The target was acylphosphatase from Bacteria, in a sequence that may be one domain of the protein.

Target sequence: MSRKRLHIYGQVQGVGFRYYMRQRAGSLQLGGWVRNCPDGSVEAVVDGPDEAVESLVAWARGGPSGAGVETVQVKDDASDEALTGFRITSA

Starting binder, a minibinder of 91 residues: QVEIVLDADPEHTFIAVDIKELLKKGIKAESLDFIIKINGKEEKVPASALFKDKEGVDDGVVFLFISGMKPGDEFIVKDKNGNVLAKKKLQ

Backbone model:
């Protein structure tokens, strides 16, 4: 089990990034959330089995077919709240 | 019912409309009207804005890629009789 925080930079808003991340996280049975940031980036927290988390992170480096991902920063996330299901959030 | 996901930047709006529950009832996507409401005025989205999921994630989801939506604008789904099935305001 691991929990990662992603900061995704590039042409990543307005391309369905949050929608497709939610769909993939759901199929991998991952918990967490994803949001658009005011600076134009996408931020996510992804929680679950190590291999499933790495699979989602690998997908995020390319993003959906309309995205122009430049950088994905990945850090361990220190939060310990339960993250059941994967949701799109505004906060 | 019908879920709407909006993902916008200043130039583009990605829209995913989940209609799986309508499909279970025998209602086809072709019988729906997709509408943008700007300053109180409704404009029907042309068929050229519709596209199929290139990621292969979901059958039963209609995708739209349009320009020009701004915070406060609404996206509306109506049936062939003009009944509103769902709507969502862009934040």
């Amino acid at each position: 089990m691991s929990r990662k925080r992603l900061h995704i930079y590039g042409q990543v808003q307005g391309v369905g990034f949050r929608y497709y991340m939610r769909q993939r996280a759901g199929s991998l049975q991952l918990g967490g959330w994803v949001r658009n940031c005011p600076d134009g980036s996408v931020e996510a927290v992804v929680d679950g089995p190590d291999e499933a988390v790495e699979s989602l992170v690998a997908w995020a480096r390319g993003g959906p077919s309309g995205a122009g991902v430049e950088t994905v920063q990945v850090k361990d996330d220190a939060s310990d709240e339960a993250l059941t299901g994967f949701r799109i959030t505004s906060a | 019912q019908v879920e709407i996901v909006l993902d916008a930047d200043p130039e583009h709006t990605f829209i995913a409309v989940d209609i799986k529950e309508l499909l279970k009832k025998g209602i086809k996507a072709e019988s729906l009207d997709f509408i943008i409401k700007i300053n109180g005025k409704e404009e029907k989205v042309p068929a050229s804005a519709l596209f199929k999921d290139k990621e292969g994630v979901d059958d039963g989801v209609v995708f739209l890629f349009i320009s020009g939506m701004k915070p406060g604008d609404e996206f509306i789904v109506k049936d062939k009789n003009g009944n509103v099935l769902a709507k969502k305001k862009l934040q």

The binding effects given here were predicted, by scoring interfaces that were themselves generated by a model, and neither the structures nor the outcomes were measured.

The first trial made a single mutation, F to Y at position 14, on the binder's second strand. In the starting design, F14 lay against V15 and G16 in a loop of the target and against Y19 and Y20 in one of its helices. The mutation kept the aromatic ring and added a hydroxyl group. The variant ranked lower than the starting design, which remained the best design so far. The model did not settle on a reliable placement for the variant, so no new contacts can be described. A likely reason is that the added polar group was unwelcome in a contact made by a purely nonpolar ring.

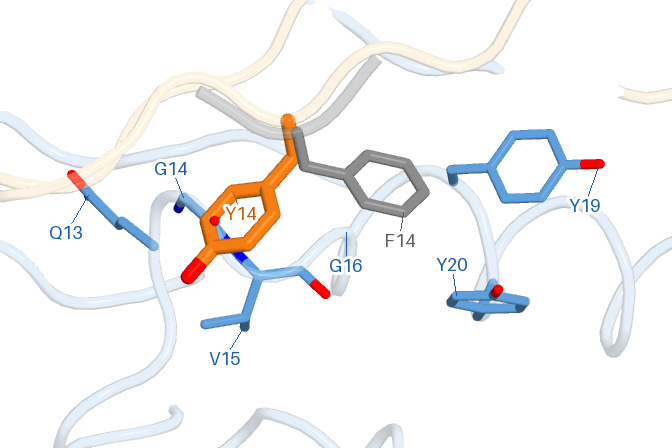
The mutation F to Y at position 14, laid onto the earlier design's pose, with the old side chain in gray, the new one in orange and the target's Q13, G14, V15, G16, Y19 and Y20 in blue. Here and below, any dashes link polar atoms that lie close in one sampled model; the description keeps to bonds found in a majority of the models.

The second trial combined D to H at position 7 with F to Y at position 63. D7, on the binder's first strand, had the richest set of contacts in the interface. Its side chain hydrogen-bonded to the backbone of the target's G14, V15, G16 and F17 and to N36, formed a salt bridge with R18, and rested against G14 and G16. F63, on the fifth strand, lay against the target's Y19. The pair came out behind in the prediction, and neither mutation was kept. No dependable pose was obtained for either new residue. The loss of the negative charge that had faced R18 may have contributed, but the trial cannot separate the two mutations.

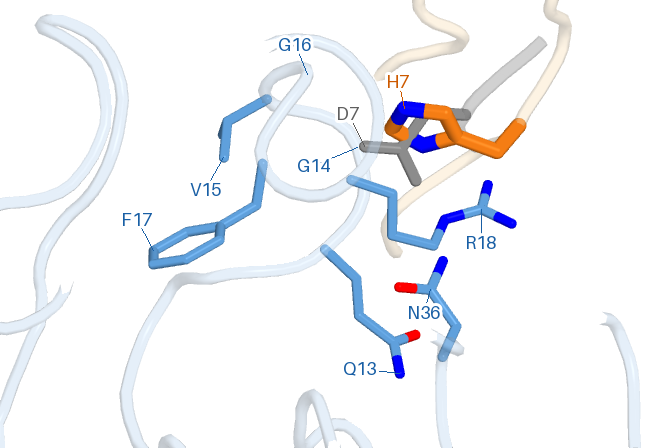
The mutation D to H at position 7, laid onto the earlier design's pose, with the target's Q13, G14, V15, G16, F17, R18 and N36.

In the third trial, F to Y at position 14 returned, now together with F to K at position 65. F14 still lay against the target's V15, G16, Y19 and Y20, while F65, on the fifth strand, made only slight contact with G14. The double variant was a poorer predicted binder than the best design so far, which was left unchanged. Its interface could not be modelled with confidence. The tyrosine had already ranked lower by itself, so the result fits the first trial, but it leaves the effect of the lysine unknown.

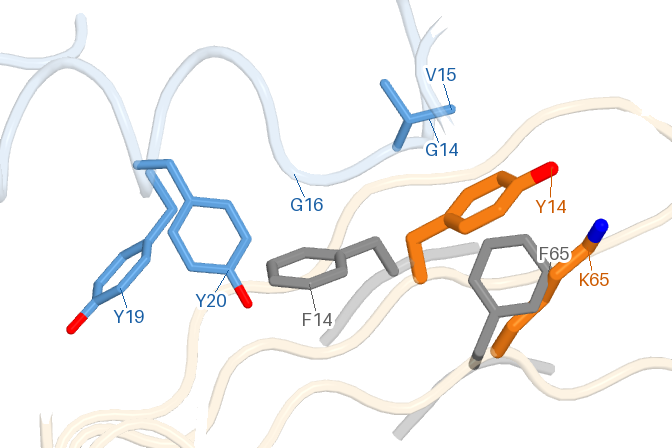
The mutations F to Y at position 14 and F to K at position 65, with the target's G14, V15, G16, Y19 and Y20.

The fourth trial changed D to G at position 7, this time with no other mutation. The aspartate's hydrogen bonds to the target's loop and to N36, and its salt bridge with R18, all depended on a side chain that glycine does not have. The mutation was predicted to be damaging, and D7 was retained. The model gave no trustworthy arrangement for the variant. The simplest inference is that nothing remained at this position to replace the lost charge and hydrogen bonds.

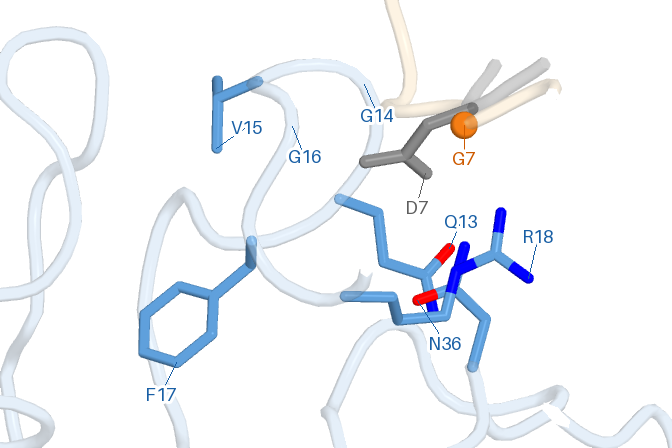
The mutation D to G at position 7, laid onto the earlier design's pose, with the target's Q13, G14, V15, G16, F17, R18 and N36.

The fifth trial moved to the start of the same strand, with E to P at position 3. E3 formed a salt bridge with R22, which sits in a helix of the target. The proline variant ranked lower, and the glutamate stayed. Its pose was too uncertain to show what the proline touched. Proline has no charge to offer an arginine, which probably accounts for at least part of the predicted loss.

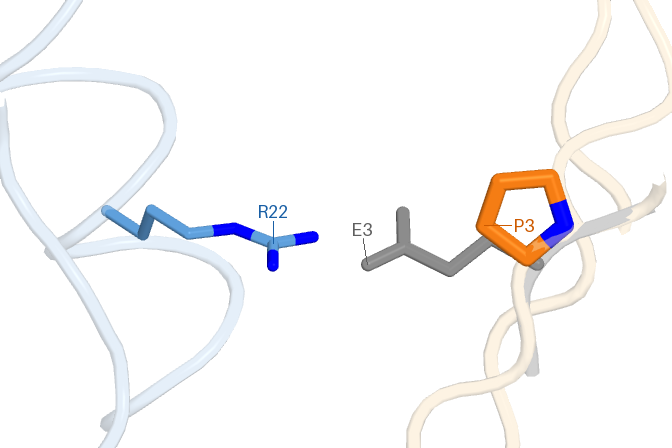
The mutation E to P at position 3, laid onto the earlier design's pose, with the target's R22.

The sixth trial tested the same position with E to L. The residue being replaced was again the glutamate paired with the target's R22, and leucine is of broadly similar size but uncharged and nonpolar. This too was a predicted loss, and the best design so far did not change. Once more the variant's contacts could not be resolved. Since leucine fills space yet cannot form a salt bridge, the result suggests that charge, more than bulk, was what mattered opposite R22.

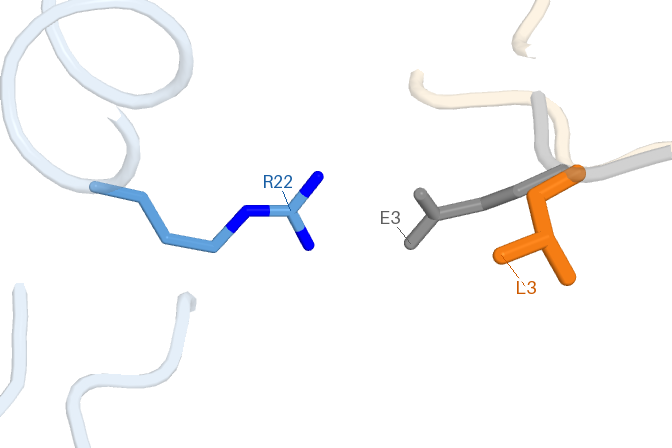
The mutation E to L at position 3, laid onto the earlier design's pose, with the target's R22.

In the seventh trial, D to M at position 7 put a longer, uncharged side chain in place of the aspartate that bonded to the backbone of the target's G14 to F17, to R18 and to N36. The variant came out behind in the prediction and was set aside. No confident model of the methionine was available. Methionine cannot pair with the positive charge of R18, and it is poorly suited to replacing the aspartate's hydrogen bonds, so a predicted loss is what simple chemistry would lead one to expect.

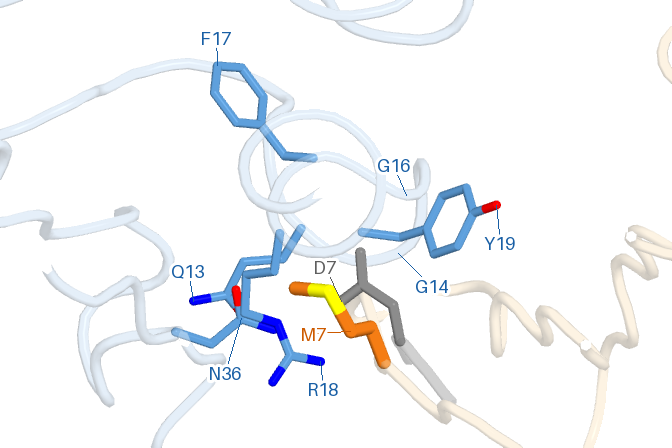
The mutation D to M at position 7, laid onto the earlier design's pose, with the target's Q13, G14, G16, F17, R18, Y19 and N36.

The eighth trial made the most conservative change in charge at that position, D to E. Glutamate carries the same negative charge as the aspartate that met the target's R18, N36 and loop backbone, but on a side chain longer by one carbon. It ranked lower as well, and D7 was kept again. The glutamate's placement was not predicted reliably. Because the charge was preserved, the likely problem was size: the shorter acid seems to suit this crowded set of contacts better.

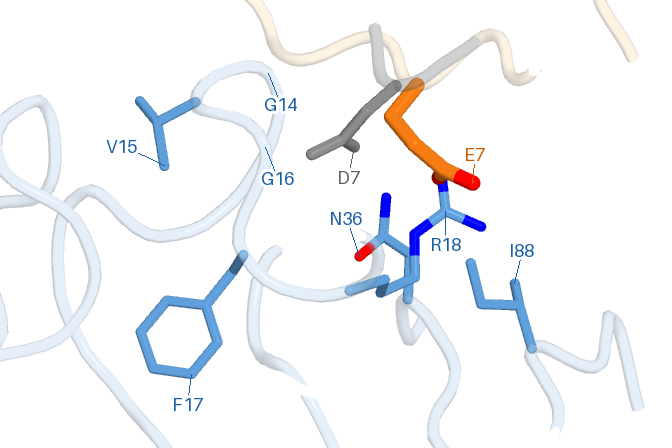
The mutation D to E at position 7, laid onto the earlier design's pose, with the target's G14, V15, G16, F17, R18, N36 and I88.

The ninth trial paired H to Q at position 12 with D to Q at position 59. H12, on the second strand, only grazed the target's Q11 and G14. D59, on the third helix, had no lasting contact with the target. The double variant ranked far higher, and both mutations were carried forward in a new best design so far. In its model, Q12 formed a hydrogen bond to the backbone of G14, Q59 still had no lasting contact, and V5 on the first strand now also lay against the target's I88. The new hydrogen bond is a plausible source of the gain, but the two mutations were never tested apart, so neither can be given the credit.

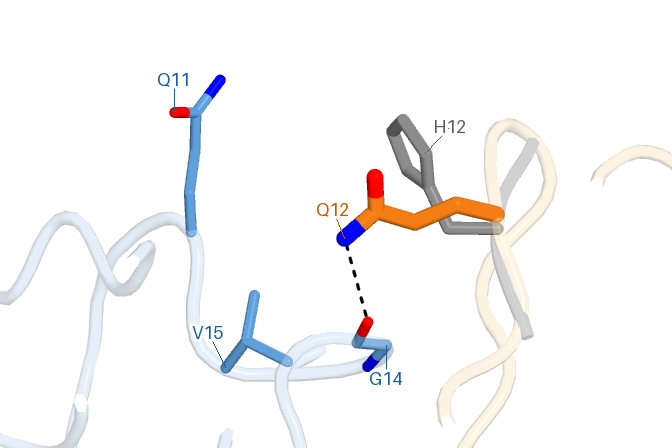
The mutation H to Q at position 12, with the target's Q11, G14 and V15.

The tenth trial built on that design with V to W at position 5 and Q to L at position 12. V5 lay against the target's Y19 and I88, and Q12 supplied the hydrogen bond to the backbone of G14. Together the mutations were predicted to be strongly damaging, and both were dropped. The resulting interface was not modelled with confidence. Tryptophan is much larger than valine, and leucine's side chain cannot form the glutamine's hydrogen bond. Either change could have been responsible, and the trial does not say which.

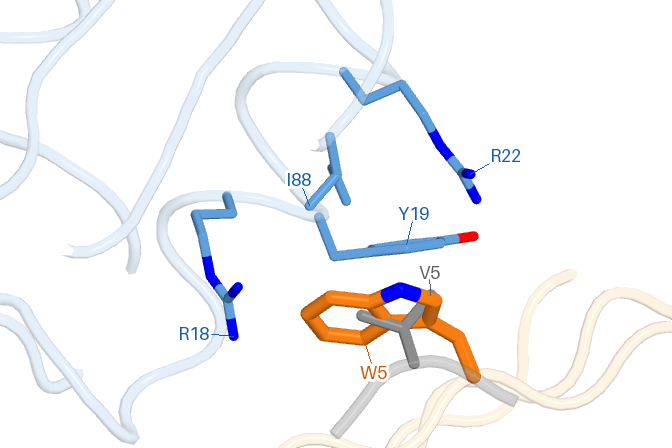
The mutation V to W at position 5, with the target's R18, Y19, R22 and I88.

In the eleventh trial, the mutation was D to E at position 58, on the third helix. D58 formed hydrogen bonds with the target's Y19 and Q23. The longer acid ranked far lower than the best design so far, which therefore kept its aspartate. The model offered no dependable view of E58. As charge was unchanged, the extra length is the likeliest cause, though the contacts themselves cannot confirm it.

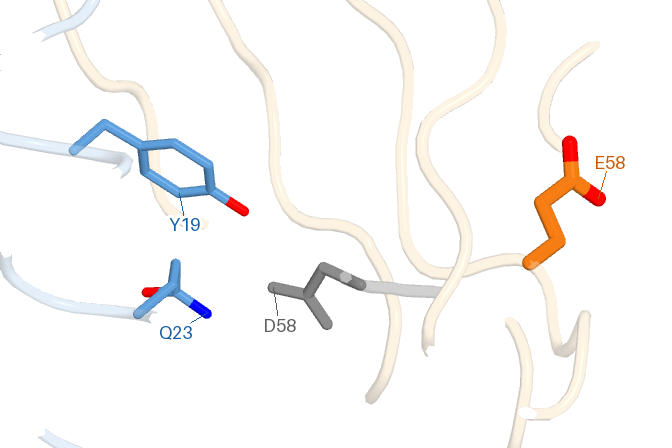
The mutation D to E at position 58, laid onto the earlier design's pose, with the target's Y19 and Q23.

The twelfth trial went back to position 14 with F to I, exchanging an aromatic ring for a smaller, branched nonpolar side chain. The phenylalanine still lay against the target's V15, G16, Y19 and Y20. The outcome was a large predicted loss, and F14 stayed in place. The isoleucine's pose was unreliable. Taken with the tyrosine results, this suggests that being nonpolar was not enough, and that the flat, unmodified ring of phenylalanine suited this patch of loop and tyrosines.

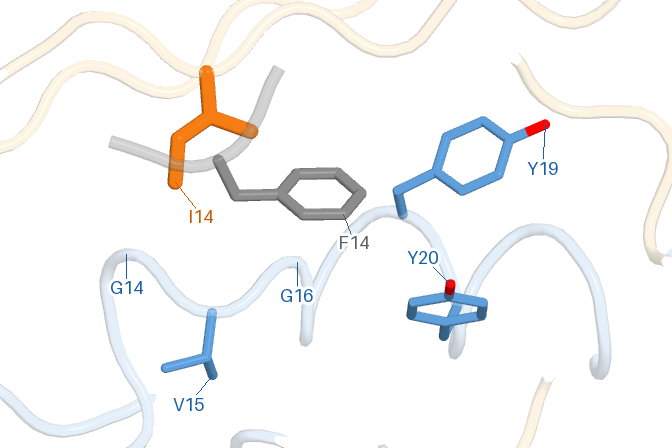
The mutation F to I at position 14, with the target's G14, V15, G16, Y19 and Y20.

The thirteenth trial changed F to W at position 51, on the second helix, where the phenylalanine made only marginal contact with the target's Y20. The tryptophan variant was a far poorer predicted binder and was not adopted. No settled pose was found for it. So small a contact does not explain so large a drop. The greater bulk of tryptophan may have been hard to accommodate, but this remains a guess.

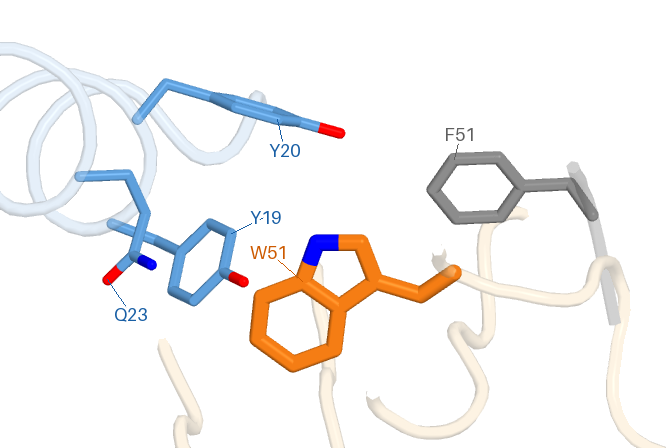
The mutation F to W at position 51, laid onto the earlier design's pose, with the target's Y19, Y20 and Q23.

The fourteenth trial replaced A with P at position 8, on the first strand between D7 and D9. A8 lightly touched the target's Q13 and G14. The mutation was predicted to be tolerated, ranking about level with the best design so far, but it was not carried forward. P8 made light contact with Q13, G14, R18 and N36, and F14 gained a contact with G14. Elsewhere, E55 lost its salt bridge with R24 and its hydrogen bond to the backbone of S65, and V57 no longer rested on Y20. These gains and losses may have roughly cancelled.

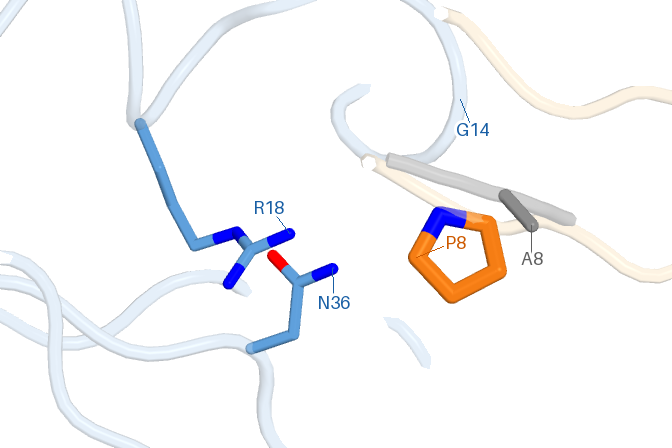
The mutation A to P at position 8, with the target's G14, R18 and N36.

In the fifteenth trial, F to I at position 63 altered the fifth-strand residue that lay against the target's Y19. The variant came out ahead in the prediction, and I63 was carried forward in the new best design so far. The contacts do not explain this gain. I63 made only a faint contact with Y20, while D53 lost both its hydrogen bond to Y20 and its packing there, and E55 also moved off that tyrosine. All that can be said is that the phenylalanine's contact with Y19 was not essential to the predicted ranking.

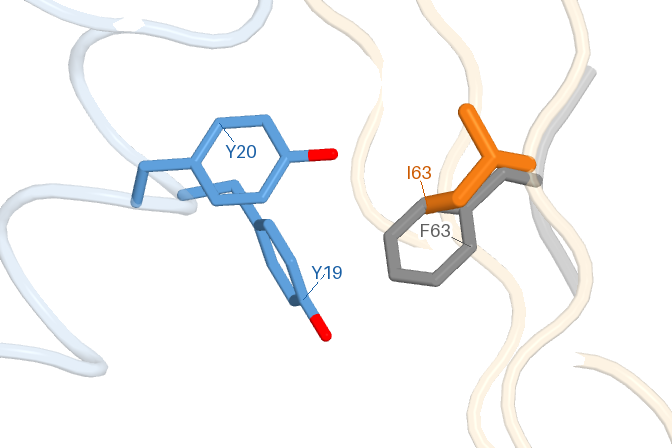
The mutation F to I at position 63, with the target's Y19 and Y20.

The sixteenth trial made the mutation D to N at position 9, on the first strand. D9 rested against Q13 and G14 in the target's loop, without a hydrogen bond to either. Asparagine is nearly the same size but neutral. The change was predicted to be advantageous, and N9 joined the best design so far. It kept the contacts with Q13 and G14 and added a hydrogen bond to the backbone of Q13. That added bond, from a side chain of almost unchanged size, is a reasonable explanation for the gain.

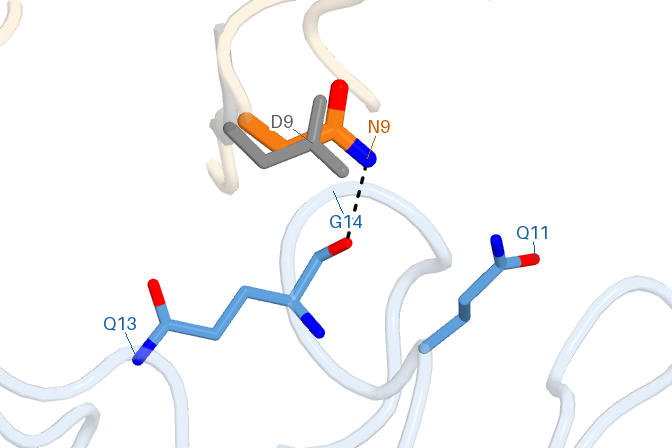
The mutation D to N at position 9, with the target's Q11, Q13 and G14.

The seventeenth trial combined D to S at position 7 with F to M at position 65. D7 still held its full set of bonds to the target's loop backbone, R18 and N36, and F65 lightly touched G14 and V15. The pair ranked far lower, and neither mutation was retained. The model could not place the altered residues with confidence. Serine is polar but has no charge for R18, which may explain part of the loss. The share due to methionine is unknown.

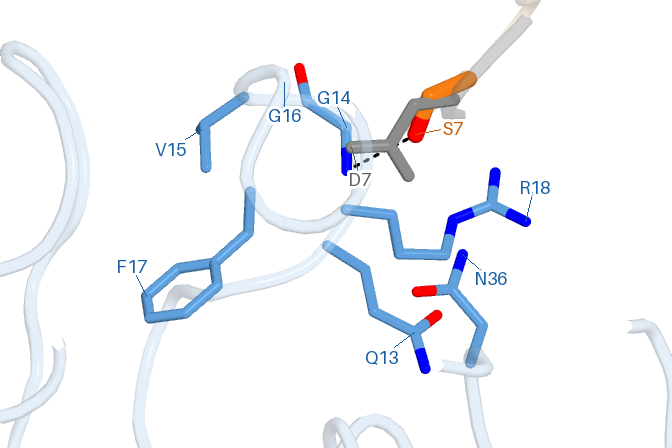
The mutation D to S at position 7, with the target's Q13, G14, V15, G16, F17, R18 and N36.

The eighteenth trial returned to position 3 with E to D, keeping the negative charge that paired with the target's R22 but shortening the side chain that carried it. The prediction put the variant about even with the best design so far, which kept its glutamate. D3 still formed the salt bridge with R22. Alongside the losses with proline and leucine, this suggests that an acid was needed here, while its exact length mattered little.

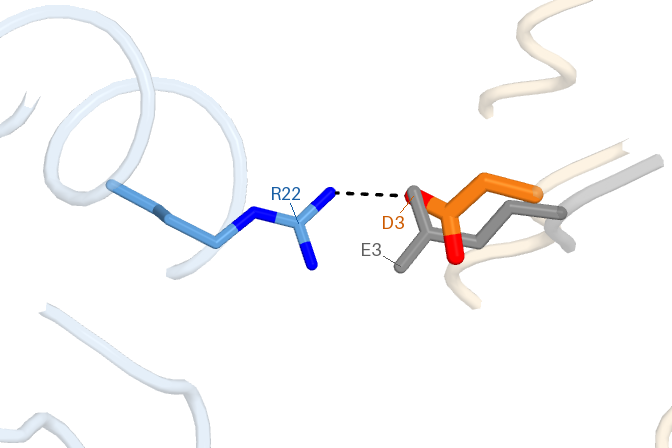
The mutation E to D at position 3, with the target's R22.

The nineteenth trial changed A to G at position 16, on the second strand, removing the small methyl group that rested against the target's Y19. The variant ranked lower, and A16 was kept. G16 of the binder had only a weak contact with Y19, although I63 now lay against that same tyrosine. The new contact evidently did not make up for the change, and the lost methyl group is the plainest candidate for the cause.

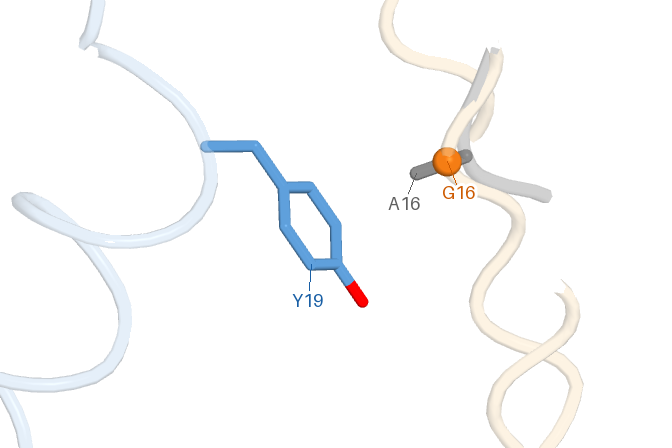
The mutation A to G at position 16, with the target's Y19.

The best design overall was the one reached in the sixteenth trial. It carried Q12, Q59, I63 and N9, ranked far higher than the starting design, and had a confidently predicted interface.

Final binder: QVEIVLDANPEQTFIAVDIKELLKKGIKAESLDFIIKINGKEEKVPASALFKDKEGVDQGVVILFISGMKPGDEFIVKDKNGNVLAKKKLQ

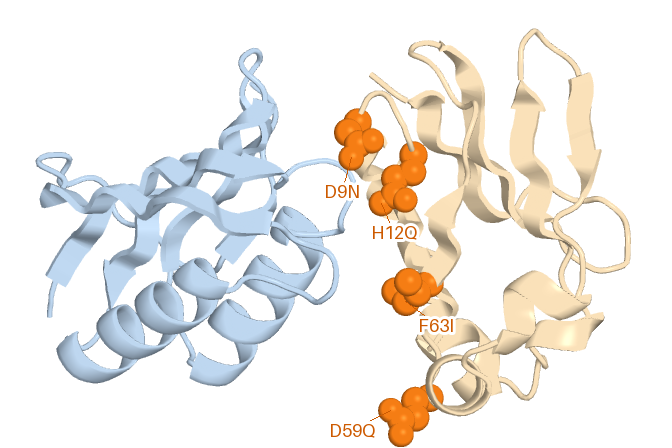
The whole final complex, with the target in pale blue, the binder in pale orange and the side chains that differ from the starting design shown as orange spheres.

For this target, the predictions favored a binder whose first two strands met the loop from Q13 to G16 and the helix that follows it. Position 7 was the most demanding. It called for aspartate, a short acid that could bond to the loop backbone, R18 and N36 together. Glycine, methionine and even glutamate ranked lower there, and histidine and serine did so in company with other mutations. Position 3 needed a negative charge for R22, and either acid served, whereas leucine and proline did not.

Position 14 favored phenylalanine against the loop and the two tyrosines, with neither a hydroxyl group added nor the ring removed. Position 16 favored the small methyl group of alanine over glycine. Around the loop, neutral side chains able to hydrogen-bond to its backbone looked promising. Asparagine at position 9 was a predicted gain in its own right, while glutamine at position 12 arrived together with the change at position 59, so its own contribution is unproven. Valine at position 5 met Y19 and I88 in the final model, but its replacement by tryptophan was tested only alongside another mutation.

Farther from this core, contact alone was a poor guide. Isoleucine at position 63 was favored despite touching the target less, and proline at position 8 was merely tolerated. The predictions advised against enlarging F51 to tryptophan or lengthening D58 to glutamate, though the D58 contacts were no longer among those of the final interface. Above all, they favored leaving the acids at positions 3 and 7 and the phenylalanine at position 14 in place, and looking for gains in the polar residues beside the loop.